Side-chain replacements in a nanobody against a jacalin-type lectin domain from fig

A loop glutamine, with an amide that can both give and take hydrogen bonds, marked one side of this binding site. Beside it lay a proline, and nearby strands offered a tyrosine, an isoleucine and another glutamine. The target was a jacalin-type lectin domain-containing protein from Ficus carica, possibly just one domain of it, and the binder was a 112-residue nanobody. All structures and binding effects here were computed, not measured, and may be mistaken.

Target sequence: MYIAKVGPWGGSGGRAWDDKSHTGINTIYLSHGDCIGSFQVIYRNQGSQPIIGVKHQCGADGFKDETIGLGVGEVIVKVSGYFGSARQHTVVRSLTFTTNRRTYGPYGKQEGEHFDFPIQRGVIVGFFGATGDVLDSIGFHLSC

Starting nanobody: EVQLVESGGGLVQAGGSLRLSCVASGIDVEESFLAWYRQPPGNERDWVATIYLKVTYYADSVKGRFTVSRDNAKNTLYLQMNSLEPEDTATYYCWDNFNKIWGQGTLVTVSS

A model of the two together, with the target as the first chain:
């Protein structure tokens, strides 16, 4: 078993962050408008209280909050979206999370360069990225 | 300063129900990271349930039987316990993860 970094997608701006690896994804909170704003992940913690990831937040007003709650046995099987110019920077414009049960999103605005990463083997165990005024880039840790 | 005061514990027969309350002061329960833990006699404290923002989380042993909730106007966290089993006998504690503060606990005894 090893952990691989996948991505990131987006621009080179913002301040880098890394939630590190955990045992799985419980909940994703994000905000969106013309791009993706804040991003926070609640991670599973086998038999114990979930781990509340850092809220990677910007100061953008007027964005809509979303909650993505994954059920028992529900896993992300594809991460897709768009990155491109907004707020005078290349940023994450749109995100969609596809699971073995349903699709969450699209969130944000589907403009710019498309990316589509189907997960053939392994599971997402953490996220990393960079955030300035909004989410500049995003990637994830994949346990294979 | 931050205080958490639990109440609502008592003696109940197996299959019964009980609602615990945790009244908070010095914090706003709506924006807090709050949890219920329990300590069975002679054992370690075990996580029971957590509420954070809009989502609740439960230990496998209590899923479907217990519900954590809050009343923001009363600044109170609740634990509704249904279908109680003797194995649920424990002192139940409220926990504020951000401030690392425990309540005093409330004893729940479930008889056969």
């Amino acid at each position: 078993m090893y952990i691989a970094k996948v991505g990131p997608w987006g621009g080179s701006g913002g301040r880098a962050w890394d939630d590190k690896s955990h045992t799985g994804i419980n909940t994703i909170y994000l905000s969106h408008g013309d791009c993706i704003g804040s991003f926070q992940v609640i991670y599973r913690n086998q038999g114990s209280q979930p781990i509340i990831g850092v809220k990677h937040q910007c100061g953008a007003d007027g964005f809509k909050d979303e909650t993505i709650g994954l059920g028992v046995g529900e896993v992300i099987v594809k991460v897709s979206g768009y990155f491109g110019s907004a707020r005078q920077h290349t940023v994450v414009r749109s995100l969609t999370f596809t699971t073995n049960r349903r699709t969450y999103g699209p969130y944000g605005k589907q403009e710019g360069e498309h990316f589509d990463f189907p997960i053939q083997r392994g599971v997402i165990v953490g996220f990393f990225g960079a955030t300035g005024d909004v989410l500049d880039s995003i990637g994830f840790h994949l346990s294979c | 300063e931050v205080q958490l005061v639990e109440s609502g514990g008592g003696l109940v027969q197996a299959g019964g129900s009980l609602r615990l309350s945790c009244v908070a002061s010095g914090i706003d329960v709506e924006e807090s990271f709050l949890a219920w833990y329990r300590q069975p006699p002679g054992n370690e404290r075990d996580w029971v349930a957590t509420i954070y923002l809009k989502v609740t989380y439960y230990a496998d042993s209590v899923k479907g039987r217990f519900t954590v909730s809050r009343d923001n106007a009363k600044n109170t966290l609740y634990l509704q316990m249904n279908s109680l089993e003797p194995e649920d006998t424990a002192t139940y504690y409220c926990w504020d993860n951000f401030n690392k503060i425990w309540g005093q606990g409330t004893l729940v005894t479930v008889s056969s």

Numbering runs sequentially along each chain, with no antibody scheme. At the start, the target's loop glutamine, Q49, touched the binder's F33 and W47 and formed hydrogen bonds with its T50 and N97. The binder's CDR2 lay across the strands, reaching target Y29, Q40 and I42. Each step made one replacement in the working design, the best predicted up to that point.

The first step, Y52→H in CDR2, was predicted to be harmful. The tyrosine had rested against target Y29, Q40, I42 and I52, with hydrogen bonds to Q40 and, through its backbone, to Y29. Histidine gave no reliable model of the complex, so its contacts could not be read. Its smaller, more polar ring may have covered the isoleucines poorly. Y52 stayed.

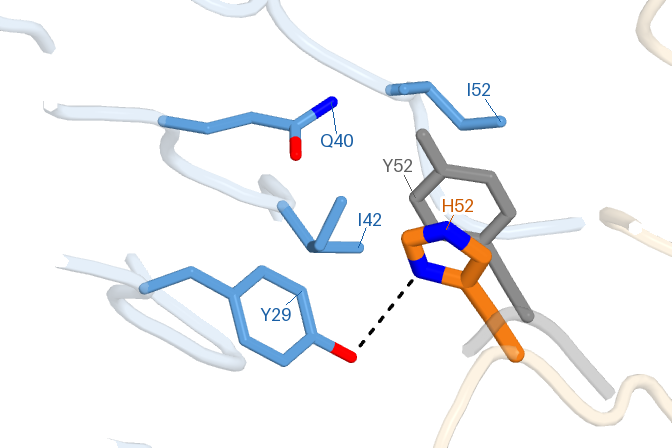
Y52→H, with the old side chain in gray, the new one in orange, and target Y29, Q40, I42 and I52 in blue. Each close-up shows one of several predicted models, with close polar atoms joined by dashes; some don't hold up in repeat predictions, and the text doesn't count them.

K54→R, also in CDR2, made no real difference to the prediction. The lysine side chain had only grazed target Y29 and T67, whereas arginine hydrogen-bonded to T67. A bond at the rim may gain little over bonding to water, and the lysine was retained.

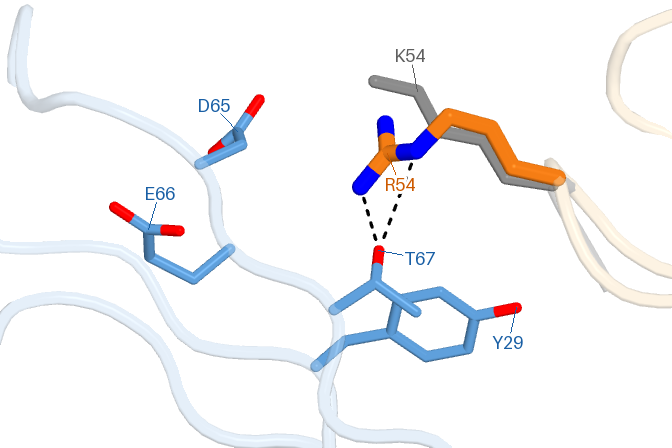
K54→R beside target Y29, D65, E66 and T67.

In CDR1, A35→S came out ahead in the prediction. Alanine had hardly reached target Q49, but the serine hydroxyl formed a hydrogen bond with it. The binder's framework Y37 also gained contact and a hydrogen bond with Q49, while its T50 lost the bond it had there. The rearranged partners probably suited the amide better, at little cost in space. S35 entered the working design.

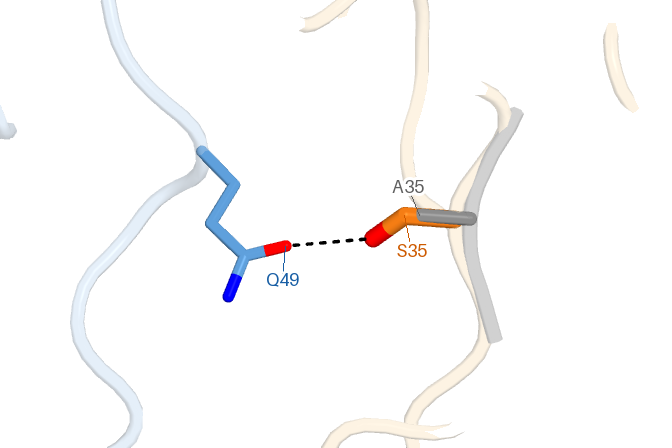
A35→S next to target Q49.

At the same position, S35→R was expected to hurt badly. The small hydroxyl bonded to target Q49 gave way to a long, charged side chain, and the complex could no longer be modelled with confidence. Crowding seemed the likely cause, since both alanine and serine had fitted. Serine was kept.

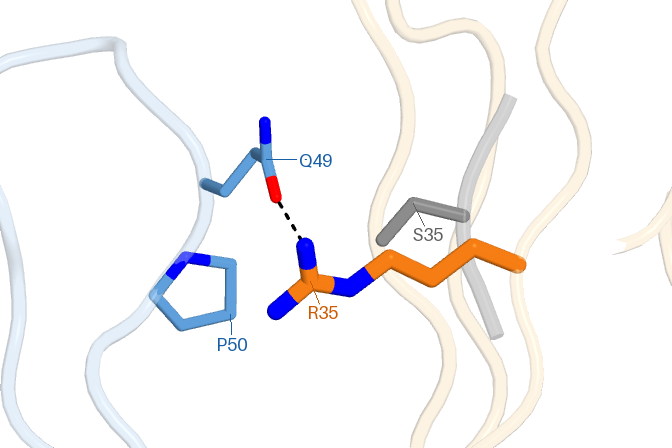
S35→R with target Q49 and P50.

L53→R in CDR2 was predicted to be helpful. Leucine had simply leaned on target Y29. Arginine preserved that contact and added a hydrogen bond to target Q40, although it brought its positive charge close to target K55. The extra reach and the new bond apparently outweighed any repulsion, and R53 was carried forward.

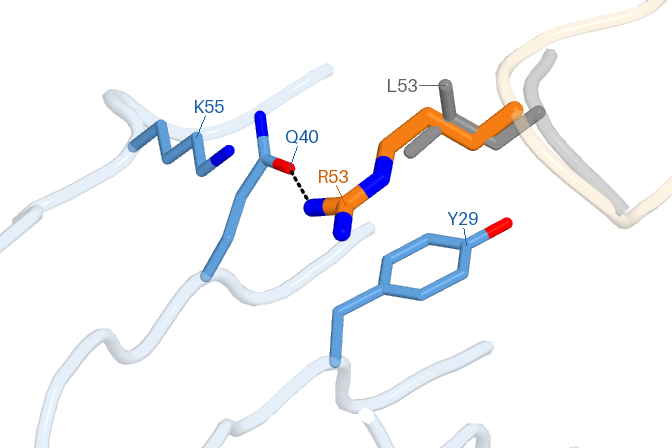
L53→R among target Y29, Q40 and K55.

With F33→Y in CDR1, the design came out behind in the prediction. Both rings sat against target Q49 and I52, and tyrosine even added a hydrogen bond to the backbone of target P50. The contacts did not explain the setback, though the cost of taking a hydroxyl out of water was one possibility. F33 remained.

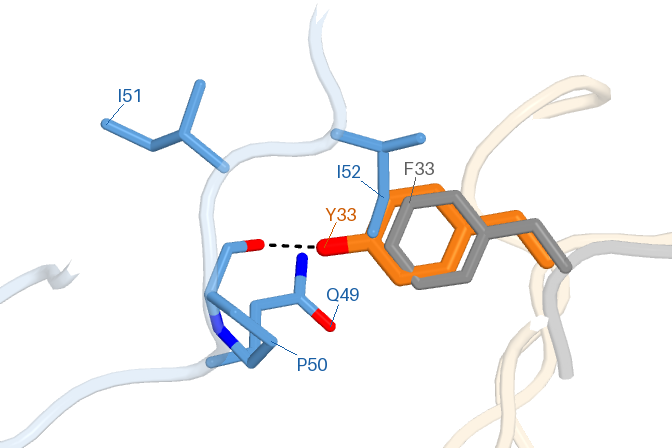
F33→Y alongside target Q49, P50, I51 and I52.

T50→Y in CDR2 was predicted to be very harmful and was dropped. Threonine had been lying against target P50, and with tyrosine no dependable binding arrangement emerged. There was probably too little room for an aromatic ring so close to the target's loop.

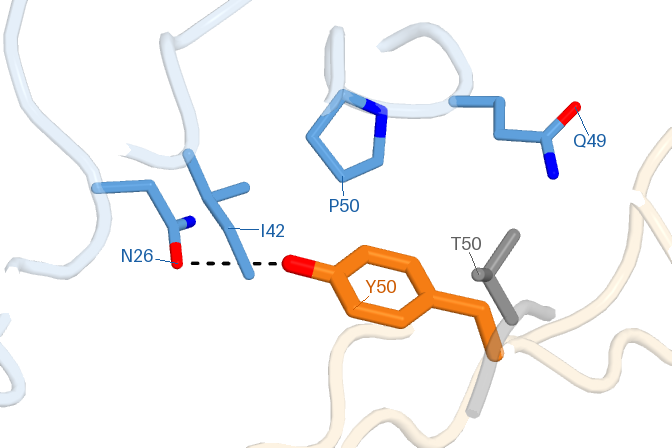
T50→Y near target N26, I42, Q49 and P50.

Y52→W fell far behind the working design in the prediction. Tryptophan still met target I42 and I52, but lacked the tyrosine's contacts and hydrogen bonds with Y29 and Q40. The binder's R53 also lost its bond to Q40, and the backbone bonds that its K54 and V55 had by then formed with Y29 disappeared. A new contact between binder F33 and target P50 did not compensate. The bulkier ring seemed to have pushed CDR2 away from the strands, so tyrosine stayed.

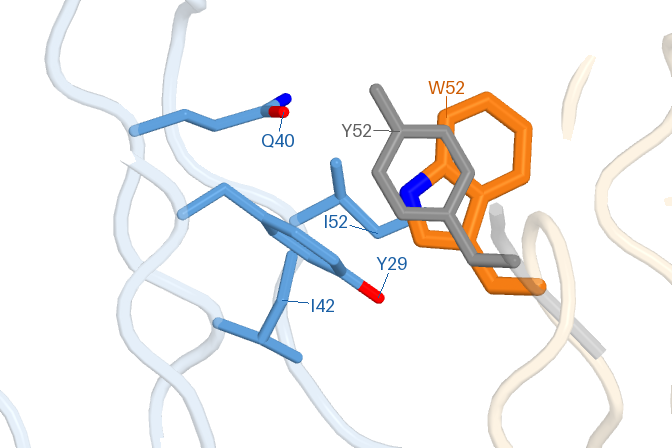
Y52→W facing target Y29, Q40, I42 and I52.

R53→S was expected to hurt a great deal. Serine still touched target Y29 and removed the charge near target K55, but it gave up the hydrogen bond to Q40. The backbone bonds from binder K54 and V55 to Y29 went too. This suggested that a long side chain here helped seat the whole turn, and that relieving the like charge was worth much less. Arginine kept its place.

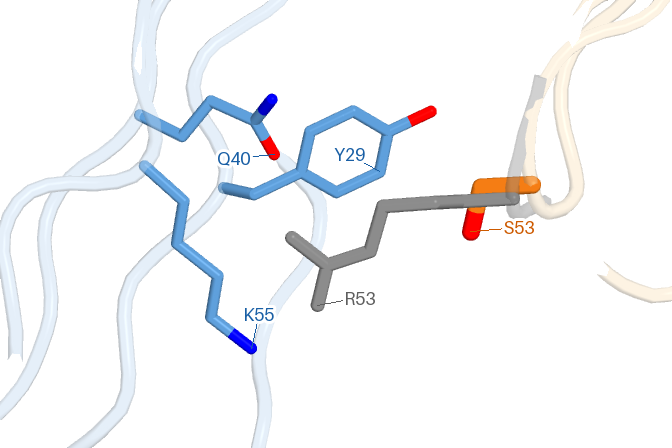
R53→S with target Y29, Q40 and K55.

Further along CDR2, Y57→D was predicted to be harmful. Tyrosine had spanned target N26, I42 and P50 and hydrogen-bonded to T27, whereas aspartate reached only P50. The neighbors adjusted: binder K54 came against target T67 and V55 against T27 and I42, while Y52 lost its side-chain contact with Y29. A short, charged group was presumably a poor cover for this partly nonpolar patch, and it was not adopted.

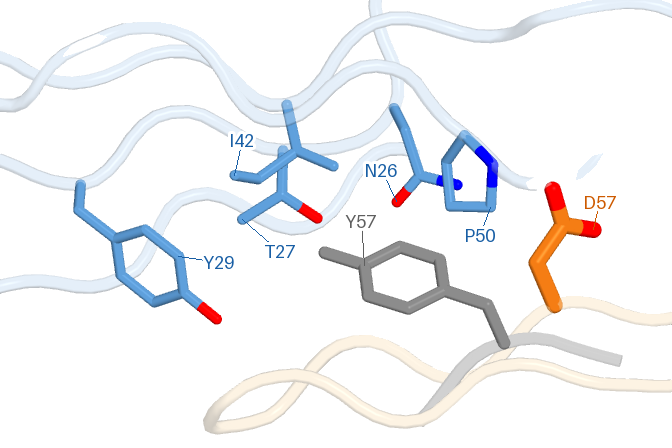
Y57→D amid target N26, T27, Y29, I42 and P50.

The more conservative Y57→F also trailed in the prediction. The ring held on to target N26, I42 and P50, but without a hydroxyl it could not bond to T27, and binder K54 and V55 lost their backbone bonds to Y29. The hydroxyl therefore appeared to matter in its own right, perhaps by holding CDR2 in position. Y57 was retained.

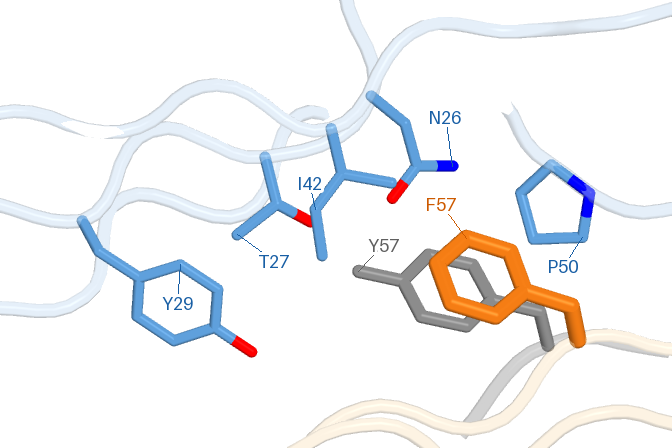
Y57→F amid target N26, T27, Y29, I42 and P50.

Back in CDR1, F33→N was predicted to do serious harm. It exchanged the ring lying against target Q49 and I52 for a small amide, and left no trustworthy model of the complex. Taken with the tyrosine result, this pointed to a need for nonpolar bulk at position 33. Phenylalanine stayed.

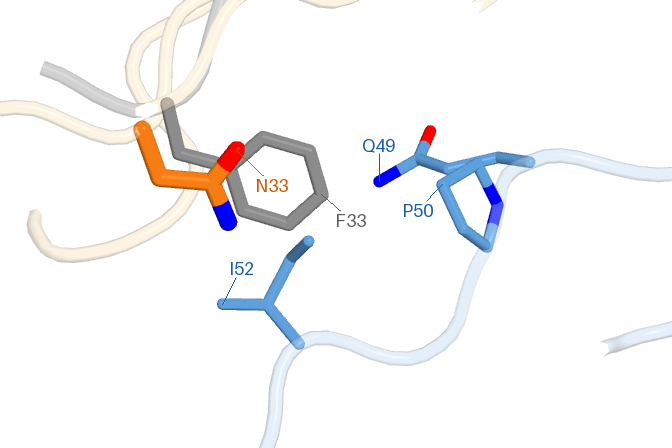
F33→N by target Q49, P50 and I52.

V55→T in CDR2 was expected to help. Valine had rested on target Y29 while bonding to it through the backbone. Threonine kept the backbone bond and traded the nonpolar contact for a side-chain hydrogen bond to Y29. Because the two residues have nearly the same shape, the hydroxyl could probably engage without disturbing the turn. T55 joined the working design.

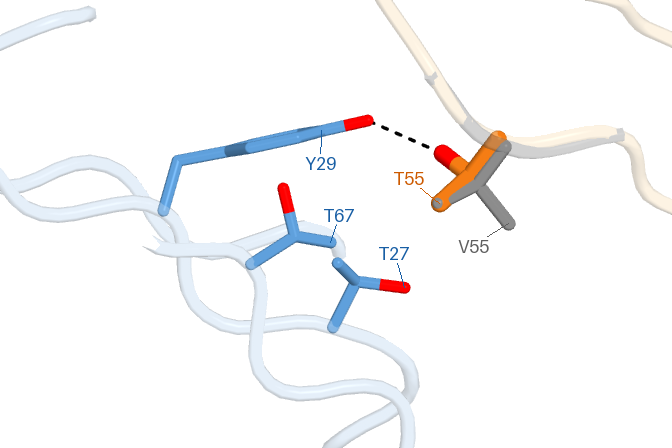
V55→T close to target T27, Y29 and T67.

The prediction put T50→S ahead as well. Threonine had pressed against target P50, while serine only brushed Q49 and P50, and the binder's F33 now reached P50. Removing a methyl group may have let the target's loop settle closer to that ring, consistent with the crowding suspected for tyrosine at position 50. S50 was adopted.

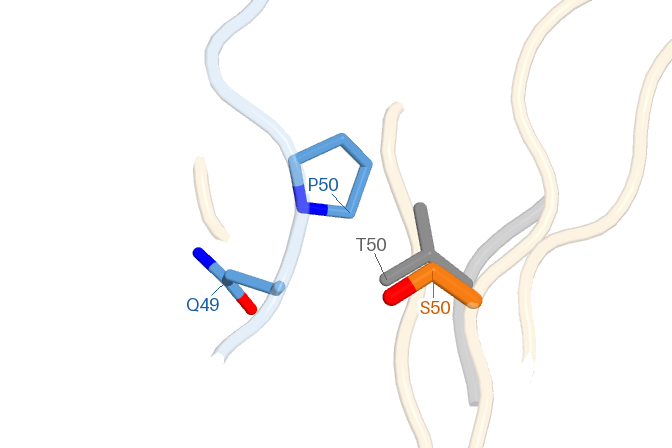
T50→S beside target Q49 and P50.

Y52→I was predicted to be strongly harmful. Isoleucine kept the backbone bond to target Y29 and touched I42, P50 and I52, but lost the side-chain contact with Y29 and all contact with Q40. The binder's F98 gained target I52, while its F33 lost P50. As with tryptophan, covering the isoleucines was apparently not enough without reaching Y29 and Q40. Tyrosine remained.

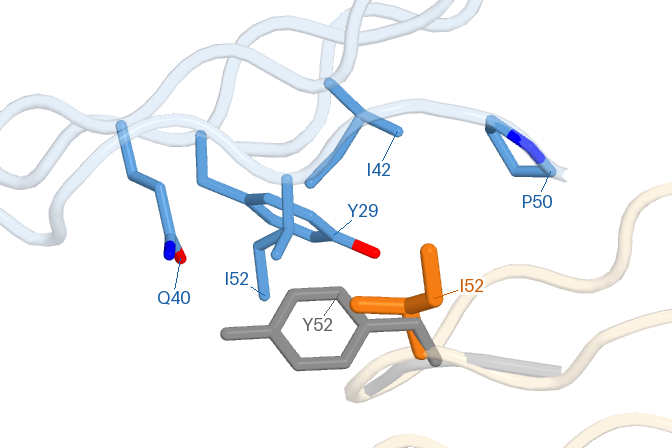
Y52→I against target Y29, Q40, I42, P50 and I52.

The best design overall carried A35→S/T50→S/L53→R/V55→T. It came out far ahead of the starting nanobody in the prediction, with a confidently modelled interface.

Final nanobody: EVQLVESGGGLVQAGGSLRLSCVASGIDVEESFLSWYRQPPGNERDWVASIYRKTTYYADSVKGRFTVSRDNAKNTLYLQMNSLEPEDTATYYCWDNFNKIWGQGTLVTVSS

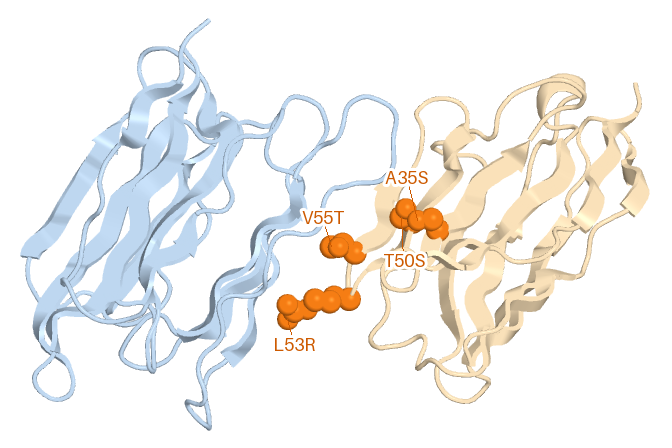
The final complex, with the target in pale blue, the binder in pale orange, and side chains that differ from the start as orange spheres.

Around the target's Q49 loop, the predictions favored a plain phenylalanine at binder position 33 and small serines at 35 and 50. Binder S35, Y37 and N97 supplied hydrogen bonds to Q49, and W47 lay along the loop, although the last three were never varied. On the strands, they favored tyrosines at 52 and 57, each pairing a ring against target I42 with a hydrogen bond, to Q40 and T27 respectively. They also favored a long arginine at 53 reaching Q40, and threonine at 55 bonding to Y29. Position 54 accepted lysine or arginine.

The predictions argued against bulk at 35 or 50, polar groups at 33, a short side chain at 53, and every substitute tried for the two CDR2 tyrosines. Several replacements that came out behind had also cost CDR2 its backbone bonds to target Y29, so those appeared worth protecting. An added hydrogen bond alone did not guarantee a predicted gain.